How does a small protein hold a surface that is partly oily and partly charged? This site, on a bacterial N-acetyltransferase domain-containing protein, sets leucines, phenylalanines and prolines among glutamates and other polar groups, mostly on helices. A binder must cover the nonpolar patches without stranding a charge away from water or a partner.

Target sequence: MALIIDHGKLTDLPAINSIYNYYVLQSNISFDIEPWDEQKRLNWFEQFAENPDMYSLLVARLDGQLVGFAYNSKFKEKAAYASSSEVTVYVSTDSQGQGIGATLYSELLAKIASTRLHRLYAGITLPNDSSIKLHQKFGFKQVGIMREVGYKNGQYHSTALLEKCLKID

Starting minibinder, 69 residues: MLTEEEREAAMGLRFAKRALQIFIERGSYEKLKRYFESEEAFKKAARELLADLEAAGEDPEVREVLRRI

All structures and binding effects described here come from computation rather than measurement. Every mutation is in the binder, and each mutant is built on the running best, initially the starting design.

## Mutant 1: position 23

The binder's Phe23, on its first helix, lies against the target's Glu46 and Ala49. Does Phe23 to Tyr reduce predicted affinity?

Result: No, it leaves it about as is, and the starting design stays. Tyrosine keeps the Ala49 contact, while the binder's Arg18 loses a hydrogen bond to the target's Gln39. Retaining the ring probably makes the exchange tolerable.

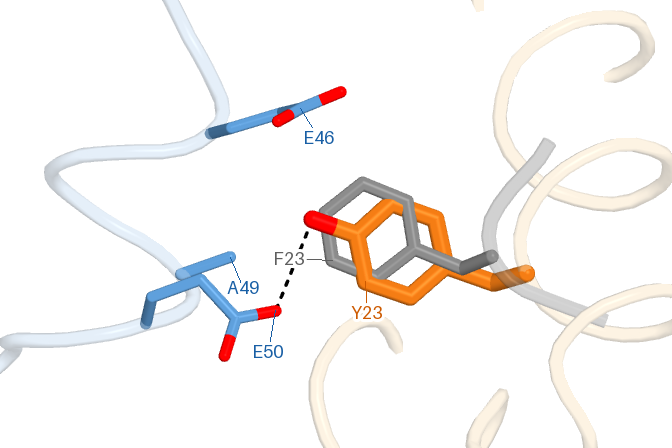
Phe23 to Tyr near the target's Glu46, Ala49 and Glu50, with the old side chain gray, the new one orange and target residues blue. In every panel, a dashed line is a polar contact in that particular model; only those that persist from model to model count as bonds in the text.

## Mutant 2: position 37

Glu37, in a binder loop, touches and hydrogen-bonds to the target's Thr11. Is Glu37 to Lys predicted to be affinity-enhancing, affinity-reducing or neutral?

Result: Affinity-reducing in the model. Lysine only grazes the target's Lys9 and Thr11. The binder's Arg34 gains a backbone hydrogen bond to Lys9, but losing the Thr11 bond and bringing like charges together may outweigh it.

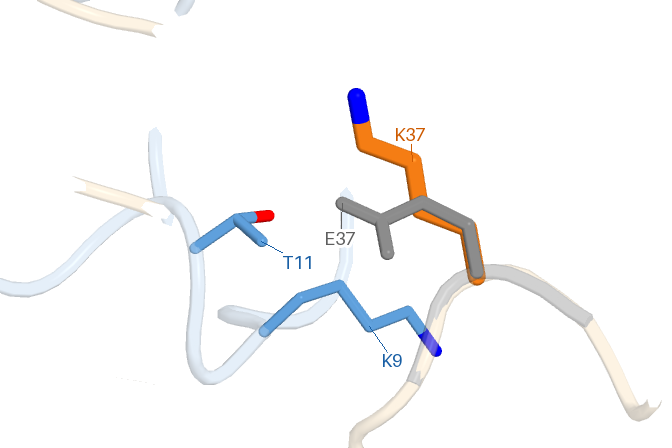
Glu37 to Lys beside the target's Lys9 and Thr11.

## Mutant 3: positions 11, 15 and 34

The binder's Met11 touches the target's Pro14, and Arg34 its Pro52. Phe15 nestles among the target's Leu13, Pro14, Glu38, Arg41 and Leu42. With Met11 to Leu, Phe15 to Asn and Arg34 to Leu, would predicted binding remain the same?

Result: No, it would fall sharply, and no reliable complex emerges. Replacing a well-surrounded ring with a small amide is a likely cause, though the three mutations cannot be separated.

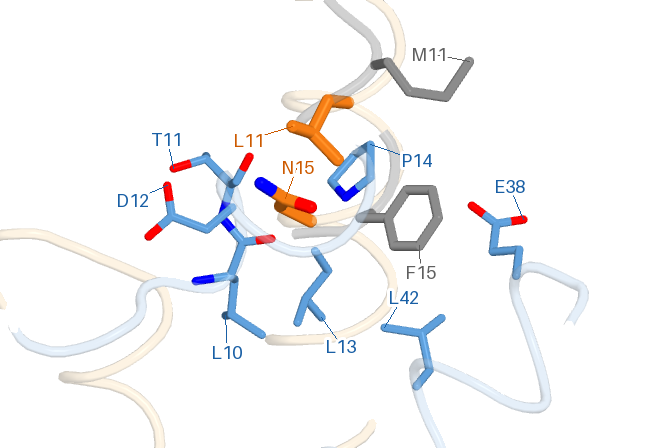
Phe15 to Asn and Met11 to Leu, laid onto the earlier design's pose, near the target's Leu13, Pro14, Glu38 and Leu42.

## Mutant 4: position 15

Consider the same first-helix ring, between the target's Pro14 and Leu42. Does Phe15 to Tyr reduce predicted affinity?

Result: No, it raises it, and this mutant becomes the running best. Tyrosine keeps the same neighbors. Its hydroxyl may suit the polar edge formed by the target's Glu38 and Arg41, but no new hydrogen bond appears to explain the gain.

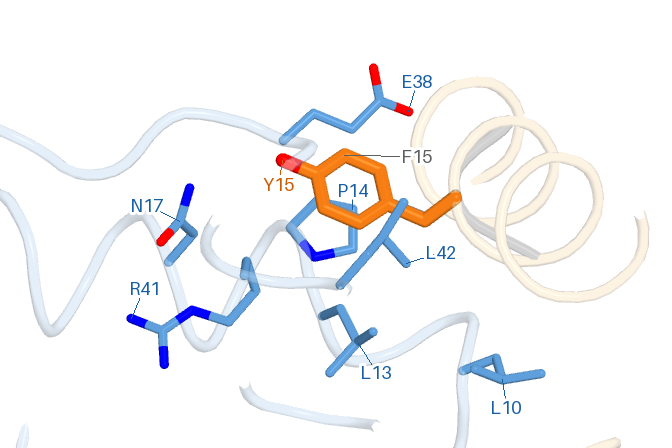
Phe15 to Tyr among the target's Leu13, Pro14, Glu38, Arg41 and Leu42.

## Mutant 5: position 36

The binder's loop residue Phe36 rests on the target's Leu10. How should we classify Phe36 to Leu?

Result: Strongly affinity-reducing, by prediction. Leucine still reaches Leu10, but the binder's Ala16 loses that contact, and its Tyr35 loses packing against the target's Phe48. The larger ring may brace the surrounding interface.

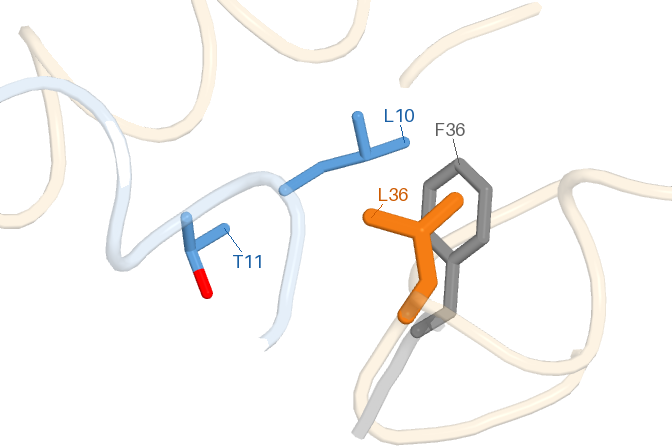
Phe36 to Leu beside the target's Leu10 and Thr11.

## Mutant 6: positions 11, 14 and 18

On the binder's first helix, Met11 touches the target's Pro14, Arg14 forms a salt bridge with Glu38, and Arg18 meets Glu38 and Leu42 while hydrogen-bonding to Gln39. Would modelled binding remain the same with Met11 to Leu, Arg14 to Asn and Arg18 to Tyr?

Result: No, it would drop greatly. Leucine and tyrosine maintain packing, but the salt bridge and hydrogen bond disappear. Removing two positive charges beside the target's Glu38 is a plausible cause.

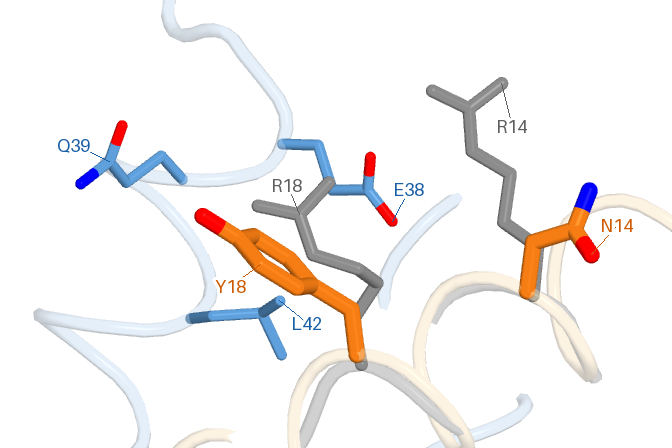
Arg18 to Tyr and Arg14 to Asn near the target's Glu38, Gln39 and Leu42.

## Mutant 7: position 31

Lys31, on the binder's second helix, forms a salt bridge with the target's Glu50. Does Lys31 to Trp reduce computed affinity?

Result: Yes, by a large margin. Tryptophan reaches the target's Phe45, Glu46 and Ala49, and the binder's Arg26 gains a hydrogen bond to Asn43. Yet the salt bridge goes, and the binder's Tyr15, Ala16 and Phe23 each lose a contact, suggesting that the bulky ring displaces the first helix.

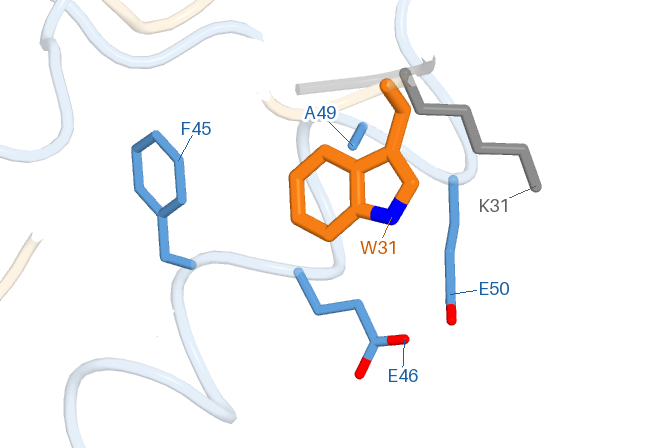
Lys31 to Trp near the target's Phe45, Glu46, Ala49 and Glu50.

## Mutant 8: position 23

The binder's Phe23 still covers the target's Glu46 and Ala49. Is Phe23 to Ile expected to enhance affinity, reduce it or be neutral?

Result: A large predicted reduction, with no dependable binding arrangement. Since tyrosine is tolerated, this spot probably needs the reach and flat face of a ring, which branched isoleucine lacks.

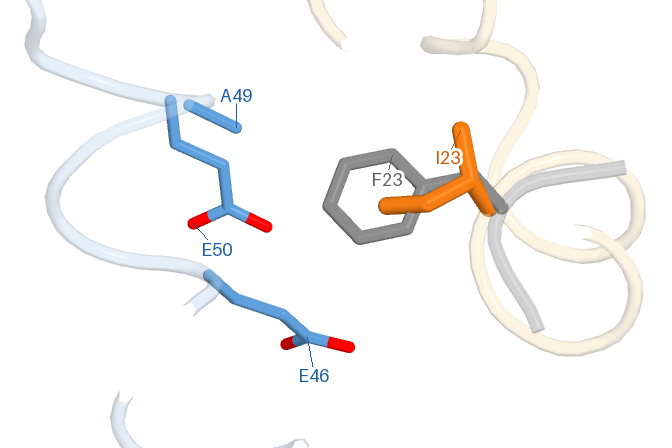
Phe23 to Ile near the target's Glu46, Ala49 and Glu50.

## Mutant 9: positions 14, 22 and 32

The binder's Arg14 pairs with the target's Glu38, Ile22 touches Leu42, and Leu32 skims Leu10, Phe45 and Ala49. Would predicted binding hold steady with Arg14 to Gln, Ile22 to Leu and Leu32 to Phe?

Result: No, it would decrease steeply. The binder's Phe32 meets the target's Phe45, Glu46 and Ala49, but the salt bridge vanishes and first-helix contacts with the target's Leu10 and Leu42 are lost. Crowding and lost charge may both contribute.

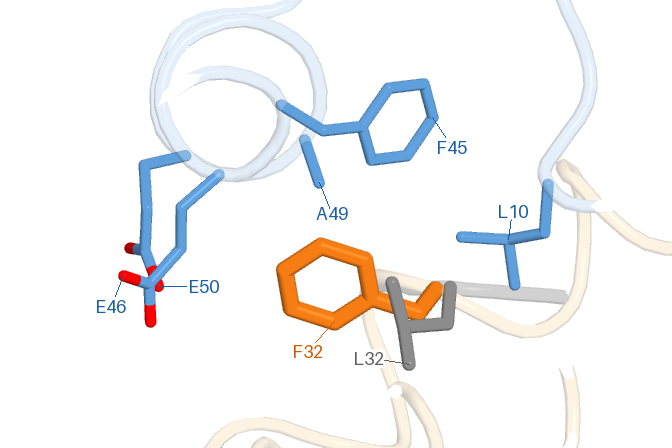
Leu32 to Phe near the target's Leu10, Phe45, Glu46 and Ala49.

## Mutant 10: position 18

The binder's Arg18 lies along the target's Glu38 and Leu42 and hydrogen-bonds to Gln39. Does Arg18 to Trp reduce predicted affinity?

Result: Yes, severely. Tryptophan touches all three but makes no hydrogen bond. Mutant 1 loses that bond without apparent cost, so the missing charge near Glu38, or the ring's bulk, seems a better explanation.

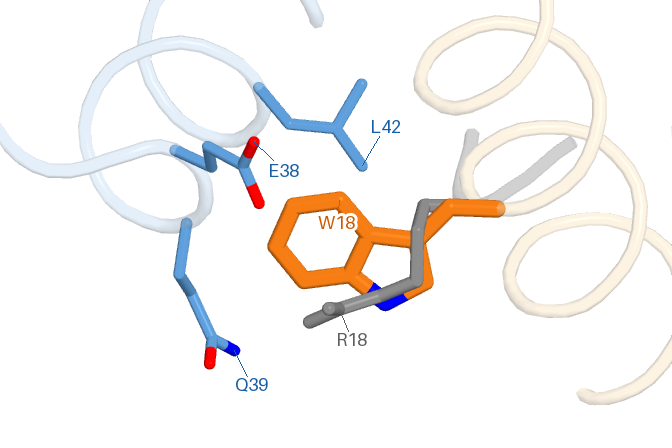
Arg18 to Trp against the target's Glu38, Gln39 and Leu42.

## Mutant 11: positions 18, 23 and 26

Alongside the binder's Arg18, bonded to the target's Gln39, Phe23 covers Ala49 and Arg26 pairs with Glu46. How should we classify Arg18 to Lys, Phe23 to Met and Arg26 to Trp together?

Result: Heavily affinity-reducing in the prediction, which finds no trustworthy pose. A ring and a salt-bridging charge go at once, so we cannot tell whether lysine alone could replace Arg18.

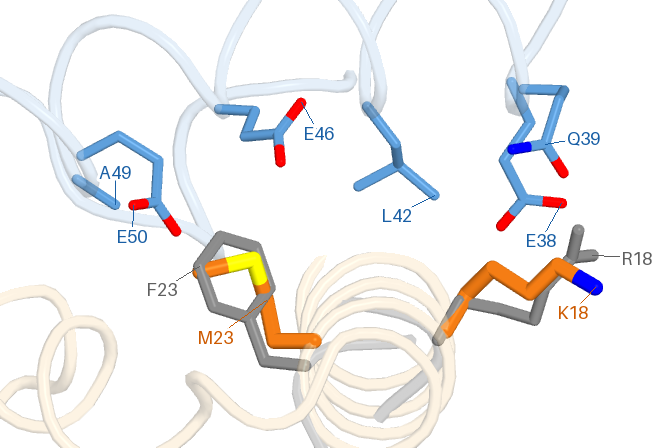
Arg18 to Lys and Phe23 to Met near the target's Glu38, Leu42, Glu46 and Ala49.

## Mutant 12: positions 15, 32 and 37

The binder's Tyr15 sits between the target's Pro14 and Leu42, Leu32 skims Leu10, and Glu37 hydrogen-bonds to Thr11. Would computed binding be unchanged by Tyr15 to Leu, Leu32 to Ala and Glu37 to Gly?

Result: No, it would be far weaker, with no secure placement. Every side chain shrinks, probably leaving gaps, and glycine may loosen the loop.

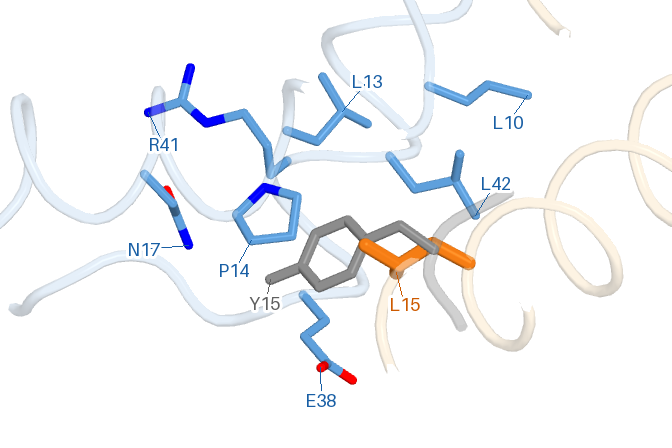
Tyr15 to Leu among the target's Leu13, Pro14, Glu38, Arg41 and Leu42.

## Mutant 13: position 23

The binder now carries Tyr15, with Phe23 against the target's Glu46 and Ala49. In this setting, does Phe23 to Tyr reduce predicted affinity?

Result: No, it again leaves it roughly as is, and is not retained. This time tyrosine keeps the Glu46 contact, and its hydroxyl finds no partner on the target.

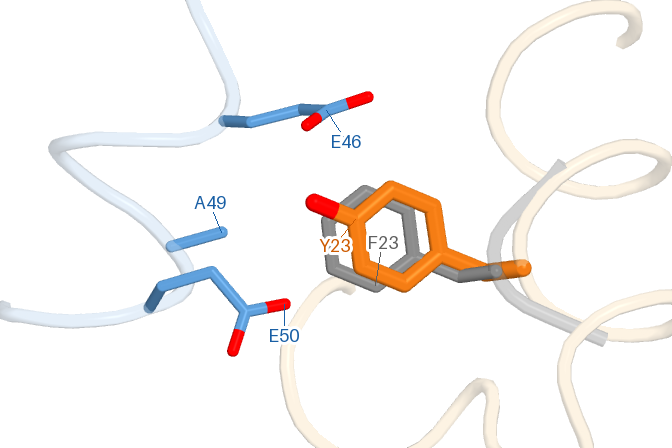
Phe23 to Tyr beside the target's Glu46, Ala49 and Glu50.

## Mutant 14: position 22

Ile22, on the binder's first helix, touches the target's Leu42. Is Ile22 to Arg affinity-enhancing, affinity-reducing or neutral in the model?

Result: About neutral by prediction, so the running best stands. Arginine keeps the Leu42 contact, hydrogen-bonds to the target's Asn43 and pairs with Glu46, while the binder's Arg18 loses its Gln39 bond. That loss and the cost of shedding water may offset the gains.

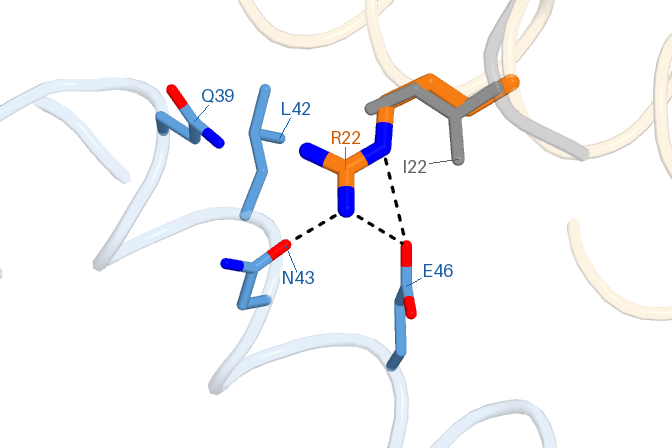
Ile22 to Arg near the target's Gln39, Leu42, Asn43 and Glu46.

## Mutant 15: positions 32, 35 and 36

The binder's loop residue Tyr35 contacts the target's His7, Leu10, Phe45, Phe48 and Ala49, hydrogen-bonding to the backbones of Leu10 and Phe48. Its neighbors Leu32 and Phe36 also reach Leu10. Would predicted binding stay the same with Leu32 to Tyr, Tyr35 to His and Phe36 to Ile?

Result: No, it would plunge, leaving no credible complex. The whole cluster around Leu10 is probably disturbed, and mutant 5 already makes removing the Phe36 ring suspect.

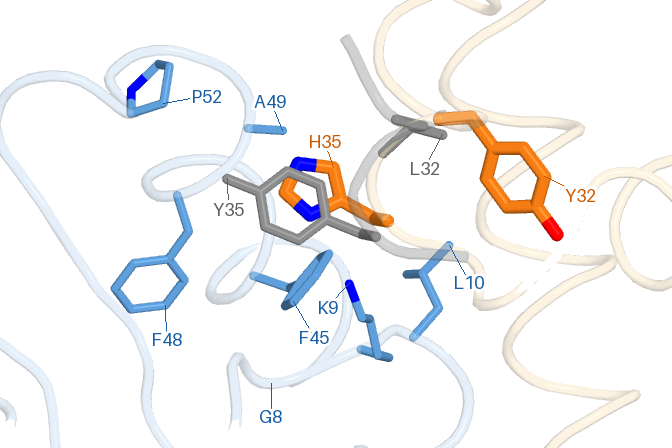
Tyr35 to His and Leu32 to Tyr near the target's Leu10, Phe45, Phe48 and Ala49.

## Mutant 16: positions 12, 19 and 35

The binder's Gly12 grazes the target's Leu10, Thr11 and Pro14, Ala19 touches Leu10, and Tyr35 lies between Leu10 and Phe48. Do Gly12 to Ile, Ala19 to Phe and Tyr35 to Phe reduce modelled affinity?

Result: Yes, drastically, and the pose becomes uncertain. Enlarging two small residues may hold the helix away from the target, though no mutation is isolated.

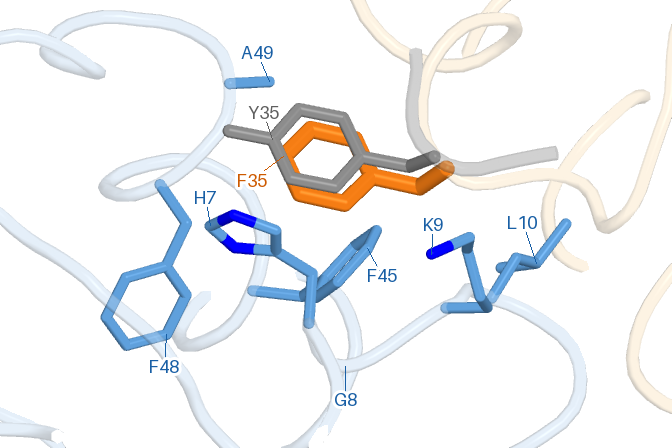
Tyr35 to Phe near the target's His7, Leu10, Phe45 and Phe48.

## Mutant 17: positions 12, 14 and 34

The binder's Gly12 lies close to the target's Pro14, Arg14 pairs with Glu38, and Arg34 brushes His7, Lys9 and Pro52. How should we classify Gly12 to Thr, Arg14 to His and Arg34 to Trp?

Result: Predicted to be strongly affinity-reducing, without a convincing pose. Crowding at position 12 and loss of the Arg14 charge are both candidates.

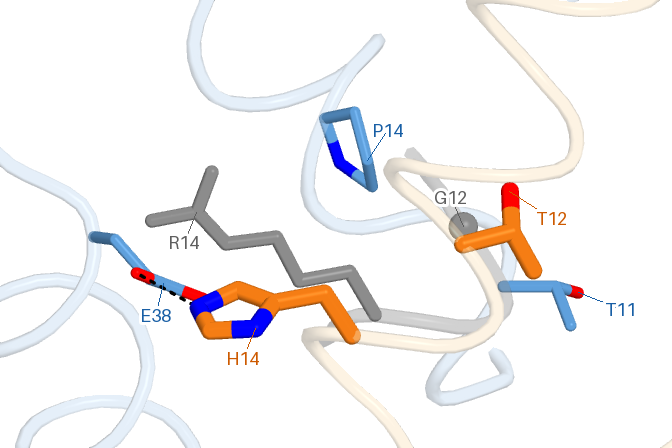
Gly12 to Thr and Arg14 to His near the target's Thr11, Pro14 and Glu38.

## Mutant 18: positions 22, 23 and 35

The binder's Ile22 touches the target's Leu42, Phe23 covers Glu46 and Ala49, and Tyr35 sits among Leu10, Phe45 and Phe48. Would predicted binding remain the same with Ile22 to Arg, Phe23 to Tyr and Tyr35 to Phe?

Result: No, it would increase, and all three enter the running best. Arg22 bonds to the target's Asn43 and Glu46, and Tyr23 now hydrogen-bonds to Glu50. Phe35 gives up the His7 contact and the bond to Phe48, but keeps its nonpolar packing and backbone bond to Leu10.

The first two mutations are each about neutral alone, so the gain could come from Phe35 or from the combination. It also points to the other two mutations as the trouble in mutant 16.

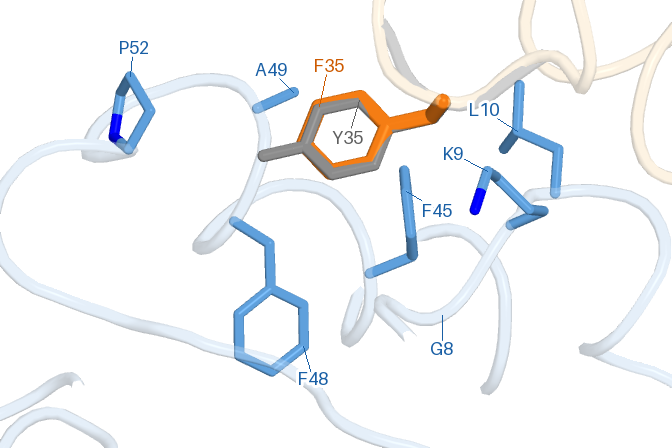
Tyr35 to Phe among the target's Leu10, Phe45, Phe48 and Ala49.

## Mutant 19: position 35

The binder's Phe35 contacts the target's Leu10, Phe45, Phe48 and Ala49. Does Phe35 to His reduce predicted affinity?

Result: Yes, it reduces it. Histidine keeps those neighbors and the backbone bond, so the contacts alone do not explain the loss. Its smaller, more polar ring probably suits this oily pocket less well.

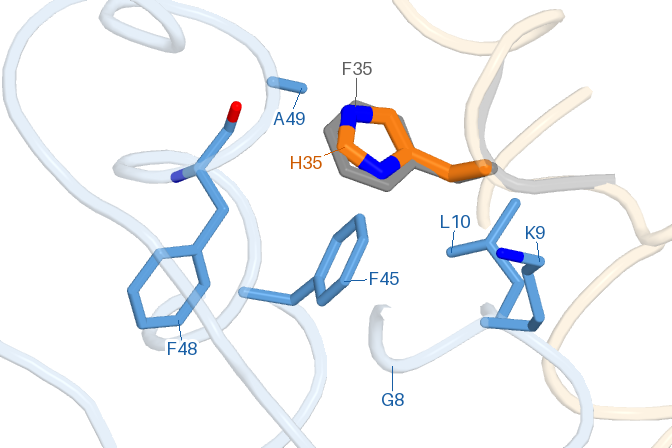
Phe35 to His among the target's Leu10, Phe45, Phe48 and Ala49.

## What does this target want?

The overall best is mutant 18, which combines Phe15 to Tyr, Ile22 to Arg, Phe23 to Tyr and Tyr35 to Phe. It has a confidently modelled interface and is predicted to bind better than the start.

Final sequence: MLTEEEREAAMGLRYAKRALQRYIERGSYEKLKRFFESEEAFKKAARELLADLEAAGEDPEVREVLRRI

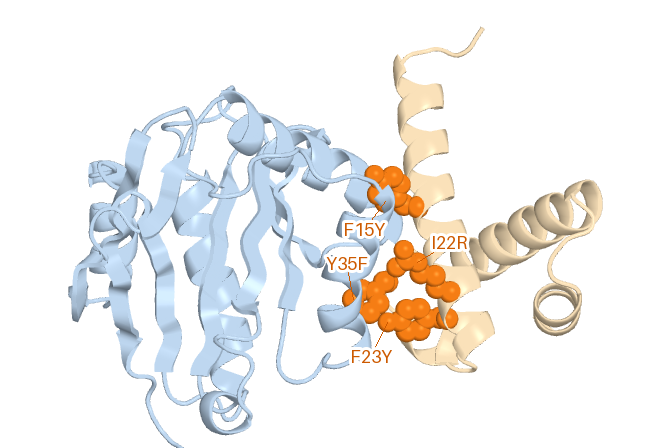
The final complex, with the target pale blue, the binder pale orange and side chains that differ from the start as orange spheres.

The predictions favor aromatic rings at four binder positions: tyrosine at 15 between the target's Pro14 and Leu42, tyrosine or phenylalanine at 23 over Ala49, phenylalanine at 35 by Phe45 and Phe48, and phenylalanine at 36 on Leu10.

Around these, they favor long, positive side chains facing the target's glutamates: Arg14 and Arg18 at Glu38, Arg26 at Glu46, and Lys31 at Glu50. Arg22 helps, if at all, only in combination, and the evidence for Arg14 and Arg26 comes from multiple mutations. Binder positions 12 and 19 are probably best kept small.

The predictions argue against shrinking the rings, putting lysine at 37 near the target's Lys9, and trading the charges at 18 or 31 for bulky aromatics, even when the replacement touches more of the target.